Sequence changes in an antibody Fv modelled against an Mrr-like N-terminal domain

A tryptophan set in a helix, among charged and aromatic neighbours, marks the site examined here. The target is a restriction system protein Mrr-like N-terminal domain-containing protein from Micrococcaceae, and the binder is an antibody Fv.

Target sequence: MTNAPDIAQWILDAIHKEKNVYQEAIVPRIAETFGDEWVYTNENGHPAINRDVLKSLRKLRDASVVWNREERCWSVVDAS

Starting design: VH: QVQLVQSGAEVKKTGSSVKVSCKASGYDFDLNVIHWVRQAPGQALEWMGHFNLVFNETKYNDKFKGRVTLTVDRSMSTAYMELSSLRSEDTAMYYCKTWYEYNKYWGQGTMVTVSS VL: DIVMTQSPDSLAVSLGERATINCKSSQSLRSKNNRTNGLTWYQQKPGQPPKLLIYWASIRASGVPDRFSGSGSGTDFTLTISSLQAEDVAVYYCQNNLRKPYTFGQGTKVEIK

Co-folded model of the target and the binder:
């Protein structure tokens, strides 16, 4: 069950239900839920998500899910 | 605000079973993992197992030799830990915990006292 | 099982001074991709559940003061409190969070000298 699209879908589900998901905050949850191979500490010492997961997330999300660069957070916006 | 509220203290006889509940609120219960950890008086913490609600999957510490059963009630957002064939050395504080955002959240603990 | 060994068992430190706690694991806590260390530090005060301080050896949990820091990799890890405060009196535990069962160290009691 552990592949990049499945993890990306889980992140997307979390974004829709929780409304705001901070990238660094979800990293330990990915490790606990799916395993350590999907996460790492980058060169600057920050928690990071496997690149294939992020690529899959970009493919799966639609306009209702936006990335806030300043906050490093995905959030849900109304389509109205 | 994430909250895990556990059932009250239990006094049990050796050979019986105990079932501790952990009611979750303030986050999406179904997208997370619940862990159970115990601590005997004056002792280190012991990981007992977890329930992964994403996969509907349990993992246990083999130390307990199949005496631990972890279950959930999704409609009530509640996790349960059942420990059978109780021994006096099972006297401990039992905790549930989960990870959310940048922190781990713990229940307040359930004291289980086992006597003959 | 991975055995987690802390040193010292207890430590008395004057207010404002540095406290240093060591944790050794019987096996490496580096992840398979060799890019994280599955080492967690907790603080526990009497009558309370443990509180997360540090995860992945060096990352502070939210709300944890800057005076707490973690370092080390592989099998050798350190928790440092740069300037001990009265509210830091507690028992500190390290935990293997890499391989099940997620074993804990025996604890280190920190007191005011």
């Amino acid at each position: 069950m552990t592949n990049a699209p499945d993890i990306a879908q889980w992140i997307l589900d979390a974004i829709h239900k929780e409304k705001n998901v901070y990238q660094e905050a979800i990293v330990p949850r990915i490790a606990e839920t799916f395993g350590d191979e999907w996460v790492y500490t980058n060169e600057n010492g920050h928690p990071a998500i496997n690149r294939d997961v992020l690529k899959s997330l970009r493919k799966l999300r639609d306009a209702s899910v936006v990335w806030n660069r300043e906050e490093r957070c995905w959030s849900v916006v109304d389509a109205s | 605000q994430v909250q895990l509220v556990q059932s009250g203290a239990e006094v049990k006889k050796t050979g019986s079973s105990v079932k501790v509940s952990c009611k979750a609120s303030g986050y999406d219960f179904d997208l997370n993992v619940i862990h159970w950890v115990r601590q005997a008086p004056g002792q280190a913490l012991e990981w007992m197992g977890h329930f992964n609600l994403v996969f509907n999957e349990t993992k246990y510490n083999d130390k307990f030799k199949g005496r631990v059963t972890l279950t959930v009630d999704r409609s009530m957002s509640t996790a349960y830990m059942e420990l059978s064939s109780l021994r006096s050395e099972d006297t401990a504080m039992y905790y549930c915990k989960t990870w959310y955002e940048y922190n781990k959240y713990w229940g307040q603990g359930t004291m289980v006292t086992v006597s003959s | 099982d991975i055995v987690m060994t802390q040193s010292p068992d207890s430590l008395a430190v004057s207010l404002g001074e540095r406290a240093t706690i060591n944790c050794k694991s019987s096996q490496s806590l580096r992840s398979k991709n060799n890019r994280t260390n599955g080492l967690t530090w907790y603080q526990q005060k009497p009558g309370q559940p443990p509180k997360l301080l540090i995860y992945w050896a060096s990352i502070r949990a939210s709300g944890v003061p800057d005076r707490f820091s973690g370092s080390g990799s592989g099998t050798d890890f350190t928790l440092t409190i740069s300037s001990l405060q009265a509210e830091d009196v507690a028992v500190y535990y390290c935990q293997n969070n890499l391989r099940k069962p997620y074993t804990f160290g025996q604890g280190t009691k920190v007191e005011i000298k």

All structures and effects on binding described here come from computational prediction, and none from laboratory measurement. Binder residues carry the prefix HC (heavy chain) or LC (light chain), and unprefixed residues belong to the target. Numbering runs sequentially along each chain and follows no antibody scheme. Each variant is made from, and compared with, the best design so far, called the working design.

The HC Phe55Tyr change in CDR-H2 is predicted to be neutral for binding. The phenylalanine rests against the target's Phe34, and tyrosine keeps that contact while adding packing and a hydrogen bond with Thr2. Elsewhere, HC Asp28 loses its salt bridge to Lys17 and lies near the like-charged Glu18, which may offset the gain. The starting sequence remains the working design.

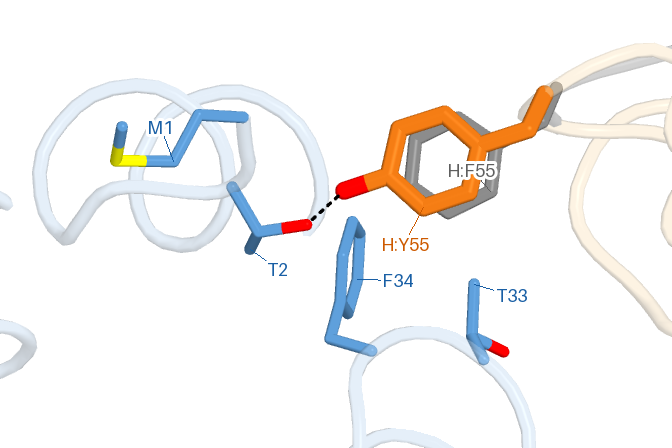
HC Phe55Tyr with target Met1, Thr2, Thr33 and Phe34, showing the old side chain in gray, the new one in orange and target residues in blue. Dashes in these pictures mark polar contacts in a single prediction; the discussion ignores those that don't recur across predictions.

LC Gly38Leu in CDR-L1 renders the Fv a more potent binder in the prediction. Glycine has no stable contact with the target, whereas leucine reaches Asp36. Nearby, LC Thr36 trades its packing against Tyr40 for hydrogen bonds with Thr41, and HC His35 comes against Glu32. The added side chain plausibly fills a gap and helps seat the loop. The swap is carried forward.

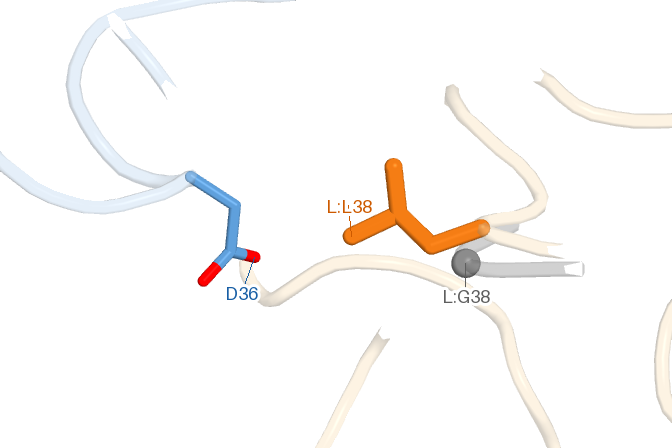
LC Gly38Leu with target Asp36.

The LC Thr36Asn variant, modelled in complex with the target, appears to be a weaker binder. Threonine at this CDR-L1 position hydrogen-bonds to both the backbone and the side chain of Thr41, and asparagine loses the backbone bond. New bonds from LC Ser31 and LC Asn33 to Asp36 seemingly fail to compensate, suggesting that the short hydroxyl side chain better suits this target strand. Threonine stays.

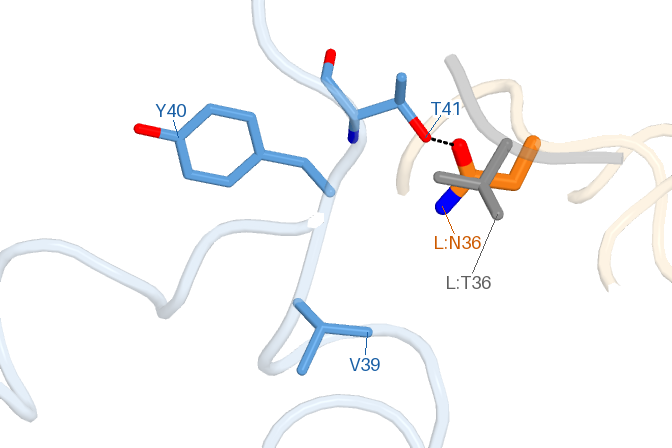
LC Thr36Asn with target Val39, Tyr40 and Thr41.

HC Tyr102Pro in CDR-H3 weakens predicted binding to the target. The tyrosine lies against Tyr22 and Ala25, while proline makes no lasting contact. Loss of the broad aromatic surface is the likely cause, although proline may also constrain the loop. The swap is dropped.

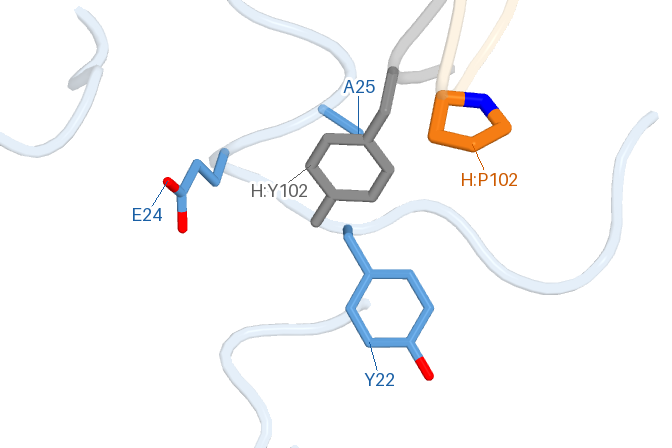
HC Tyr102Pro with target Tyr22, Glu24 and Ala25.

When HC Asp28Met is introduced in CDR-H1, the modelled complex is tighter. The aspartate touches Lys17 but also places its negative charge close to Glu18. Methionine lies along both residues, probably relieving the repulsion while covering the nonpolar parts of their side chains. This variant becomes the working design.

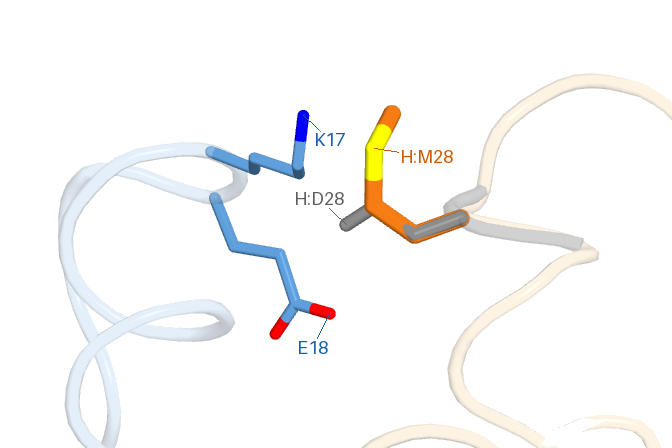
HC Asp28Met with target Lys17 and Glu18.

The HC Leu31Phe change in CDR-H1 hurts computed binding. Leucine sits against Asp13 and Ala14, and its backbone hydrogen-bonds to Trp10. Phenylalanine touches Trp10, Asp13 and Lys17 but gives up the hydrogen bond and the Ala14 contact, so the larger ring may shift the loop on the helix. Leucine is retained.

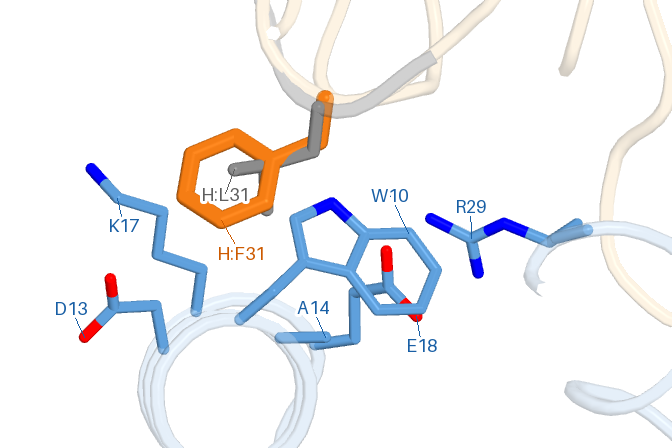
HC Leu31Phe with target residues including Trp10, Asp13, Ala14 and Lys17.

HC Asn32Asp, also in CDR-H1, is predicted to make the binder far less potent. Asparagine hydrogen-bonds to Arg29, and an aspartate might seem a natural partner for that positive charge. However, the variant cannot be placed on the target with confidence, so no reliable contacts explain the result. The working design is unchanged.

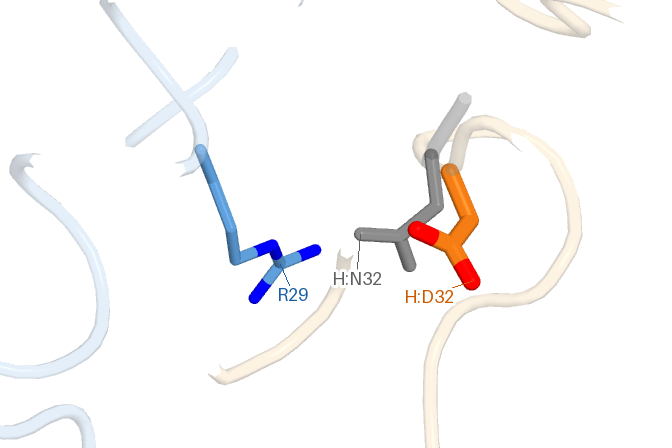
HC Asn32Asp with target Arg29.

Modelled with the target, the HC Phe55Leu variant is seemingly a stronger binder. Both side chains meet Phe34, and the only other difference is that LC Arg35 leaves Tyr40. The contacts do not account for the improvement, though the smaller, more flexible leucine may fit more easily than either aromatic residue. The swap joins the working design.

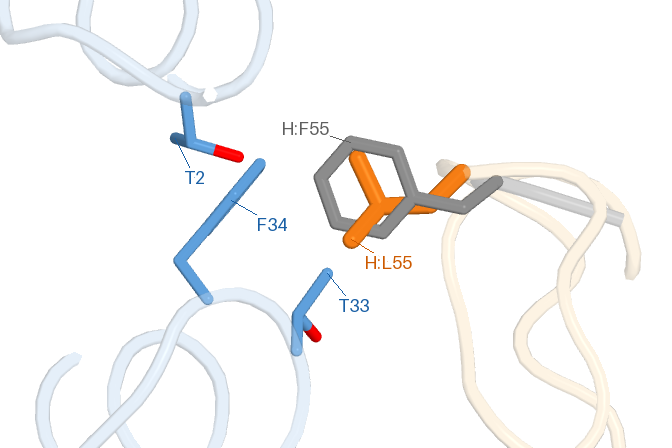
HC Phe55Leu with target Thr2, Thr33 and Phe34.

HC Tyr102Phe leaves predicted binding essentially unchanged. In the current working design, tyrosine contacts Glu24 and Ala25, and phenylalanine covers these along with Tyr22. Taken with the proline result, this suggests that the ring matters and the hydroxyl is dispensable. Tyrosine is kept.

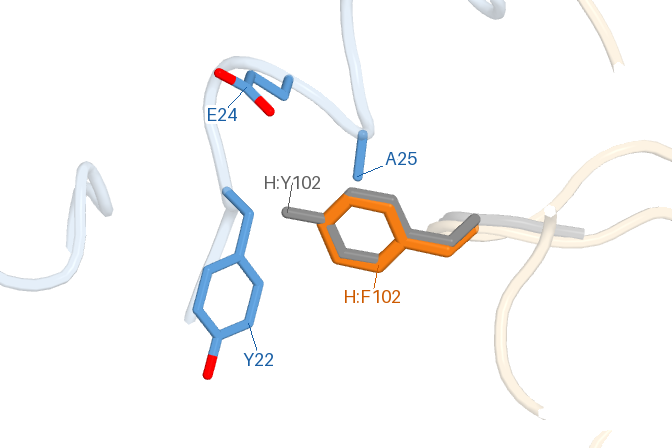
HC Tyr102Phe with target Tyr22, Glu24 and Ala25.

With HC Tyr100Phe in CDR-H3, the computed complex is about as tight as before. Either ring lies against Glu18 and Arg29, so the hydroxyl appears to add little despite its charged surroundings. The swap is not adopted.

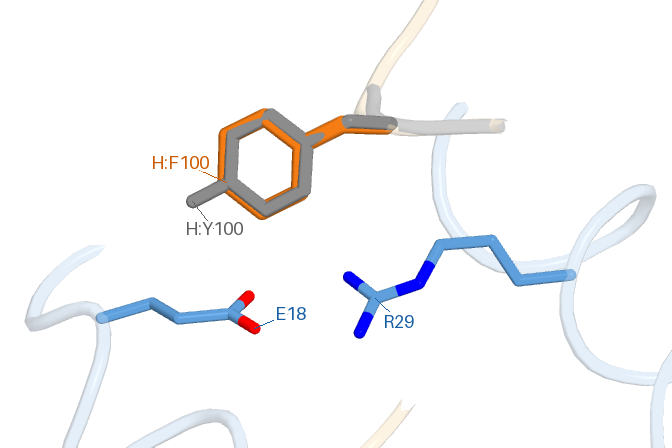
HC Tyr100Phe with target Glu18 and Arg29.

The LC Tyr55Trp change, in the framework, is neutral for predicted binding. Tyrosine rests on Pro28, and tryptophan extends the contact to Pro47. Aromatic rings often pair well with proline, but the extra surface brings no evident benefit here. Tyrosine remains.

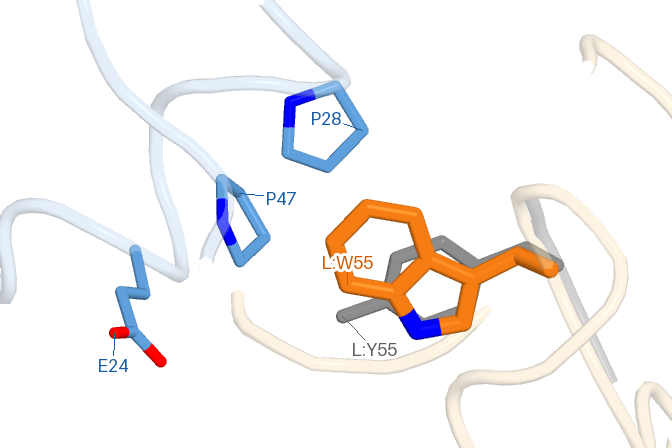
LC Tyr55Trp with target Glu24, Pro28 and Pro47.

HC Leu31Ala renders the binder much less potent in the model. The backbone hydrogen bond to Trp10 survives, but packing against Asp13 and Ala14 disappears, and HC Glu101 now lies near the like-charged Glu18. The backbone bond alone seems insufficient without a side chain that fills the space against the helix. The variant is set aside.

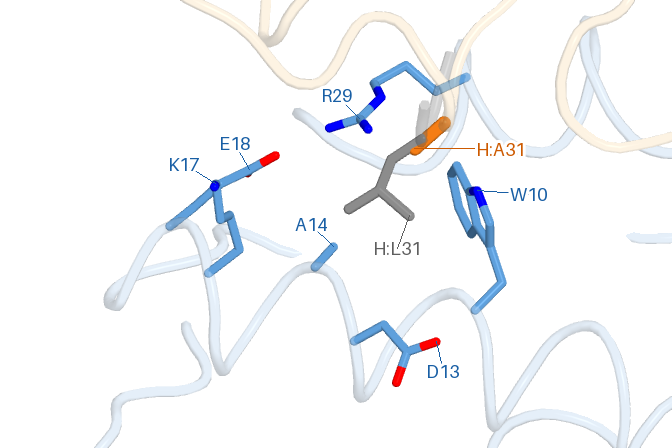
HC Leu31Ala with target residues including Trp10, Asp13, Ala14 and Glu18.

The HC Val33Ala variant in CDR-H1 is modelled as a far weaker binder. Valine presses against Thr33, while alanine has no consistent contact, and HC His35 also loses its hydrogen bond and packing with Glu32. The branched side chain may therefore support neighbouring interactions as well as its own. Valine stays.

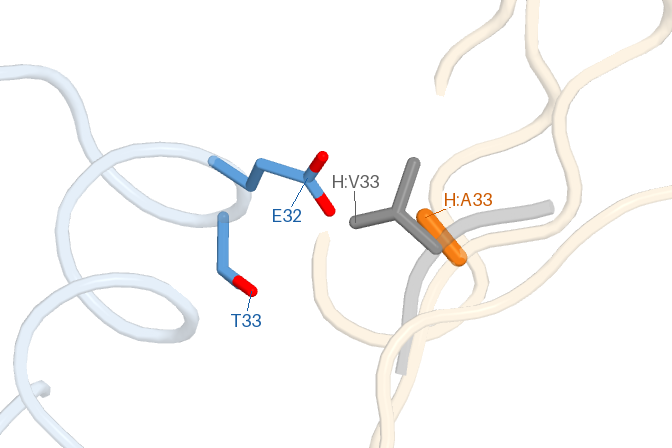
HC Val33Ala with target Glu32 and Thr33.

HC Asn52Ser in CDR-H2 is expected to weaken binding. Asparagine hydrogen-bonds to the backbone of Thr33, which serine only grazes, probably because it is too short. New contacts from LC Lys32 to Asp36 and from LC Arg35 to Tyr40 apparently do not make up the loss. Asparagine is retained.

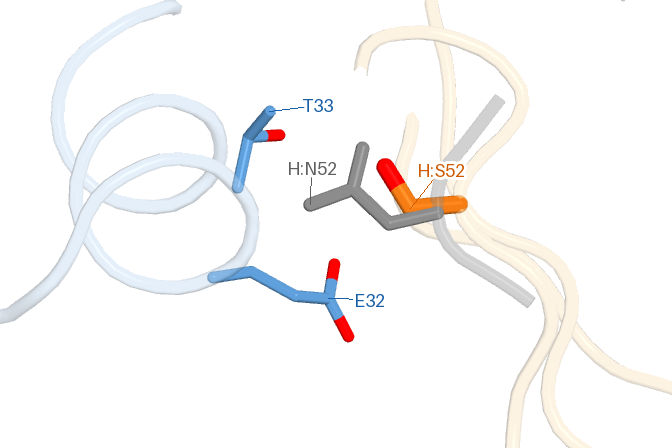
HC Asn52Ser with target Glu32 and Thr33.

When HC Glu101Val is introduced in CDR-H3, the predicted complex is weaker. Glutamate makes only glancing contact with Asn20, Ala25 and Arg29, and valine similarly brushes Ala25 and Arg29. These marginal contacts leave the result unexplained. The swap is dropped.

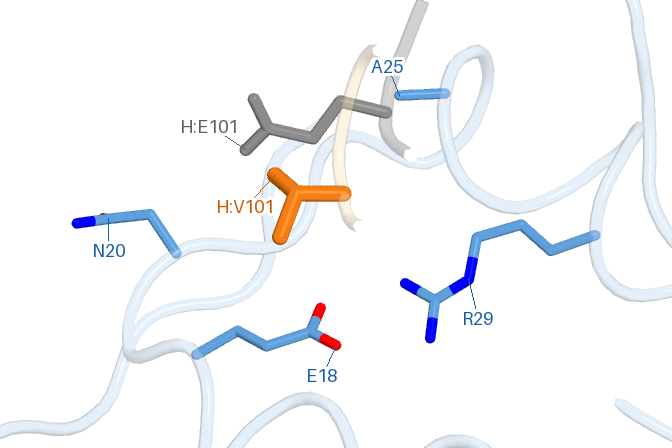
HC Glu101Val with target Glu18, Asn20, Ala25 and Arg29.

The combined change of HC Met28Thr, HC Asn32His, HC Glu101Gly and LC Leu98Ala helps predicted binding. Threonine preserves the contact with Lys17, and histidine keeps the hydrogen bond to Arg29 while also lying against it. The glycine only skims Ala25, and the alanine in CDR-L3, like the leucine before it, scarcely reaches Asp36. Elsewhere, LC Lys32 gains packing and a backbone hydrogen bond with Asp36, LC Arg35 returns to Tyr40, and HC His35 loses its packing against Glu32. No single swap can be credited, and all four enter the working design.

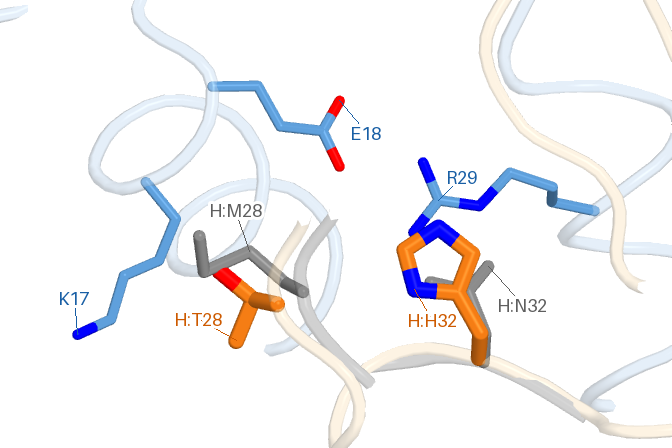
HC Asn32His and HC Met28Thr with target Lys17, Glu18 and Arg29.

HC Leu31Arg makes the Fv a less potent binder in the prediction. Leucine here contacts Asp13 and Lys17, with hydrogen bonds from its backbone to Trp10 and Arg29. Arginine bonds to the backbone of Trp10 and lies along Trp10, Asp13 and Ala14, but brings a positive charge close to Arg29. That repulsion may explain why HC His32 loses its bond to Arg29. HC Val54 also parts from Trp10, and HC Tyr100 from Glu18. Leucine is kept.

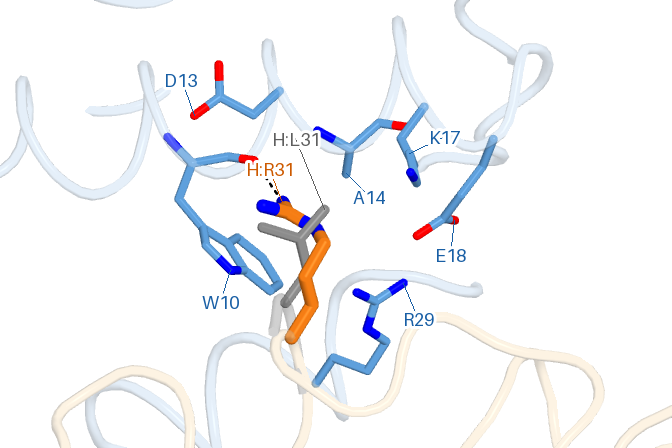
HC Leu31Arg with target residues including Trp10, Asp13, Ala14 and Arg29.

The reversion HC His32Asn leaves computed binding about the same. Asparagine holds the hydrogen bond to Arg29 without the histidine's packing. Meanwhile, HC Thr28 moves from Lys17 to bond with Glu18, HC His35 regains its packing against Glu32, and HC Leu31 loses its backbone bond to Arg29. Histidine thus seems unnecessary for the gain from the combined change, while the shares of the other three swaps remain unresolved. The working design keeps histidine.

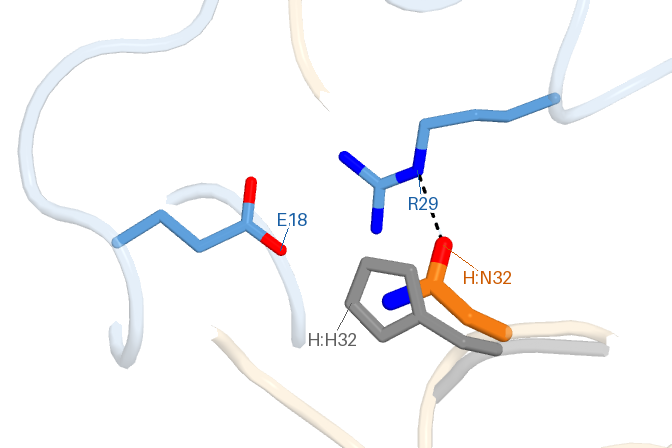
HC His32Asn with target Glu18 and Arg29.

The best design overall differs from the start by HC Asp28Thr, HC Asn32His, HC Phe55Leu, HC Glu101Gly, LC Gly38Leu and LC Leu98Ala. It is predicted to bind far better than the starting design, and its interface is modelled with confidence.

Final design: VH: QVQLVQSGAEVKKTGSSVKVSCKASGYTFDLHVIHWVRQAPGQALEWMGHFNLVLNETKYNDKFKGRVTLTVDRSMSTAYMELSSLRSEDTAMYYCKTWYGYNKYWGQGTMVTVSS VL: DIVMTQSPDSLAVSLGERATINCKSSQSLRSKNNRTNLLTWYQQKPGQPPKLLIYWASIRASGVPDRFSGSGSGTDFTLTISSLQAEDVAVYYCQNNARKPYTFGQGTKVEIK

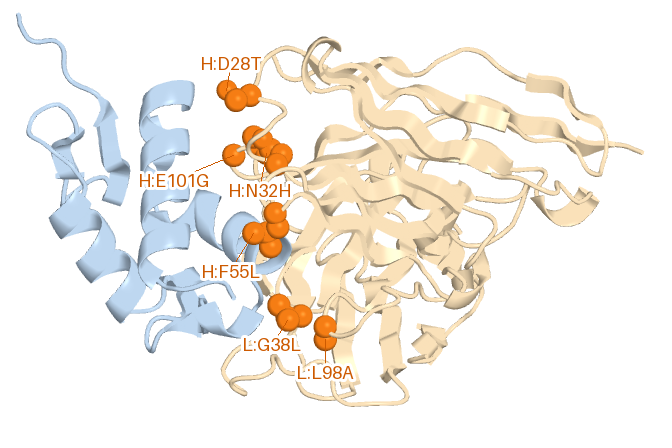
The whole final complex, with the target in pale blue, the binder in pale orange and side chains that differ from the start as orange spheres.

Against this target, the predictions favor a closely fitted CDR-H1 on the helices bearing Trp10 and Arg29. Leucine is preferred at HC 31 and valine at HC 33, with an uncharged hydrogen-bonding partner for Arg29, asparagine or histidine, at HC 32. An uncharged side chain appears to suit HC 28, beside Lys17 and Glu18. In CDR-H2, they favor asparagine at HC 52 to reach the Thr33 backbone and leucine at HC 55 against Phe34. HC 102 is best served by an aromatic ring, and tyrosine and phenylalanine do about equally well there and at HC 100. On the light chain, leucine at LC 38 against Asp36 and threonine at LC 36 against Thr41 are preferred, while LC 55 accepts tyrosine or tryptophan.

The predictions argue most strongly against trimming HC 31 or HC 33 to alanine and against aspartate at HC 32. They also disfavor a bulky ring or a positive charge at HC 31, serine at HC 52, valine at HC 101, proline at HC 102 and asparagine at LC 36. Although the site is rich in charged residues, the models mainly reward well-sized, uncharged side chains that preserve its hydrogen bonds to the binder.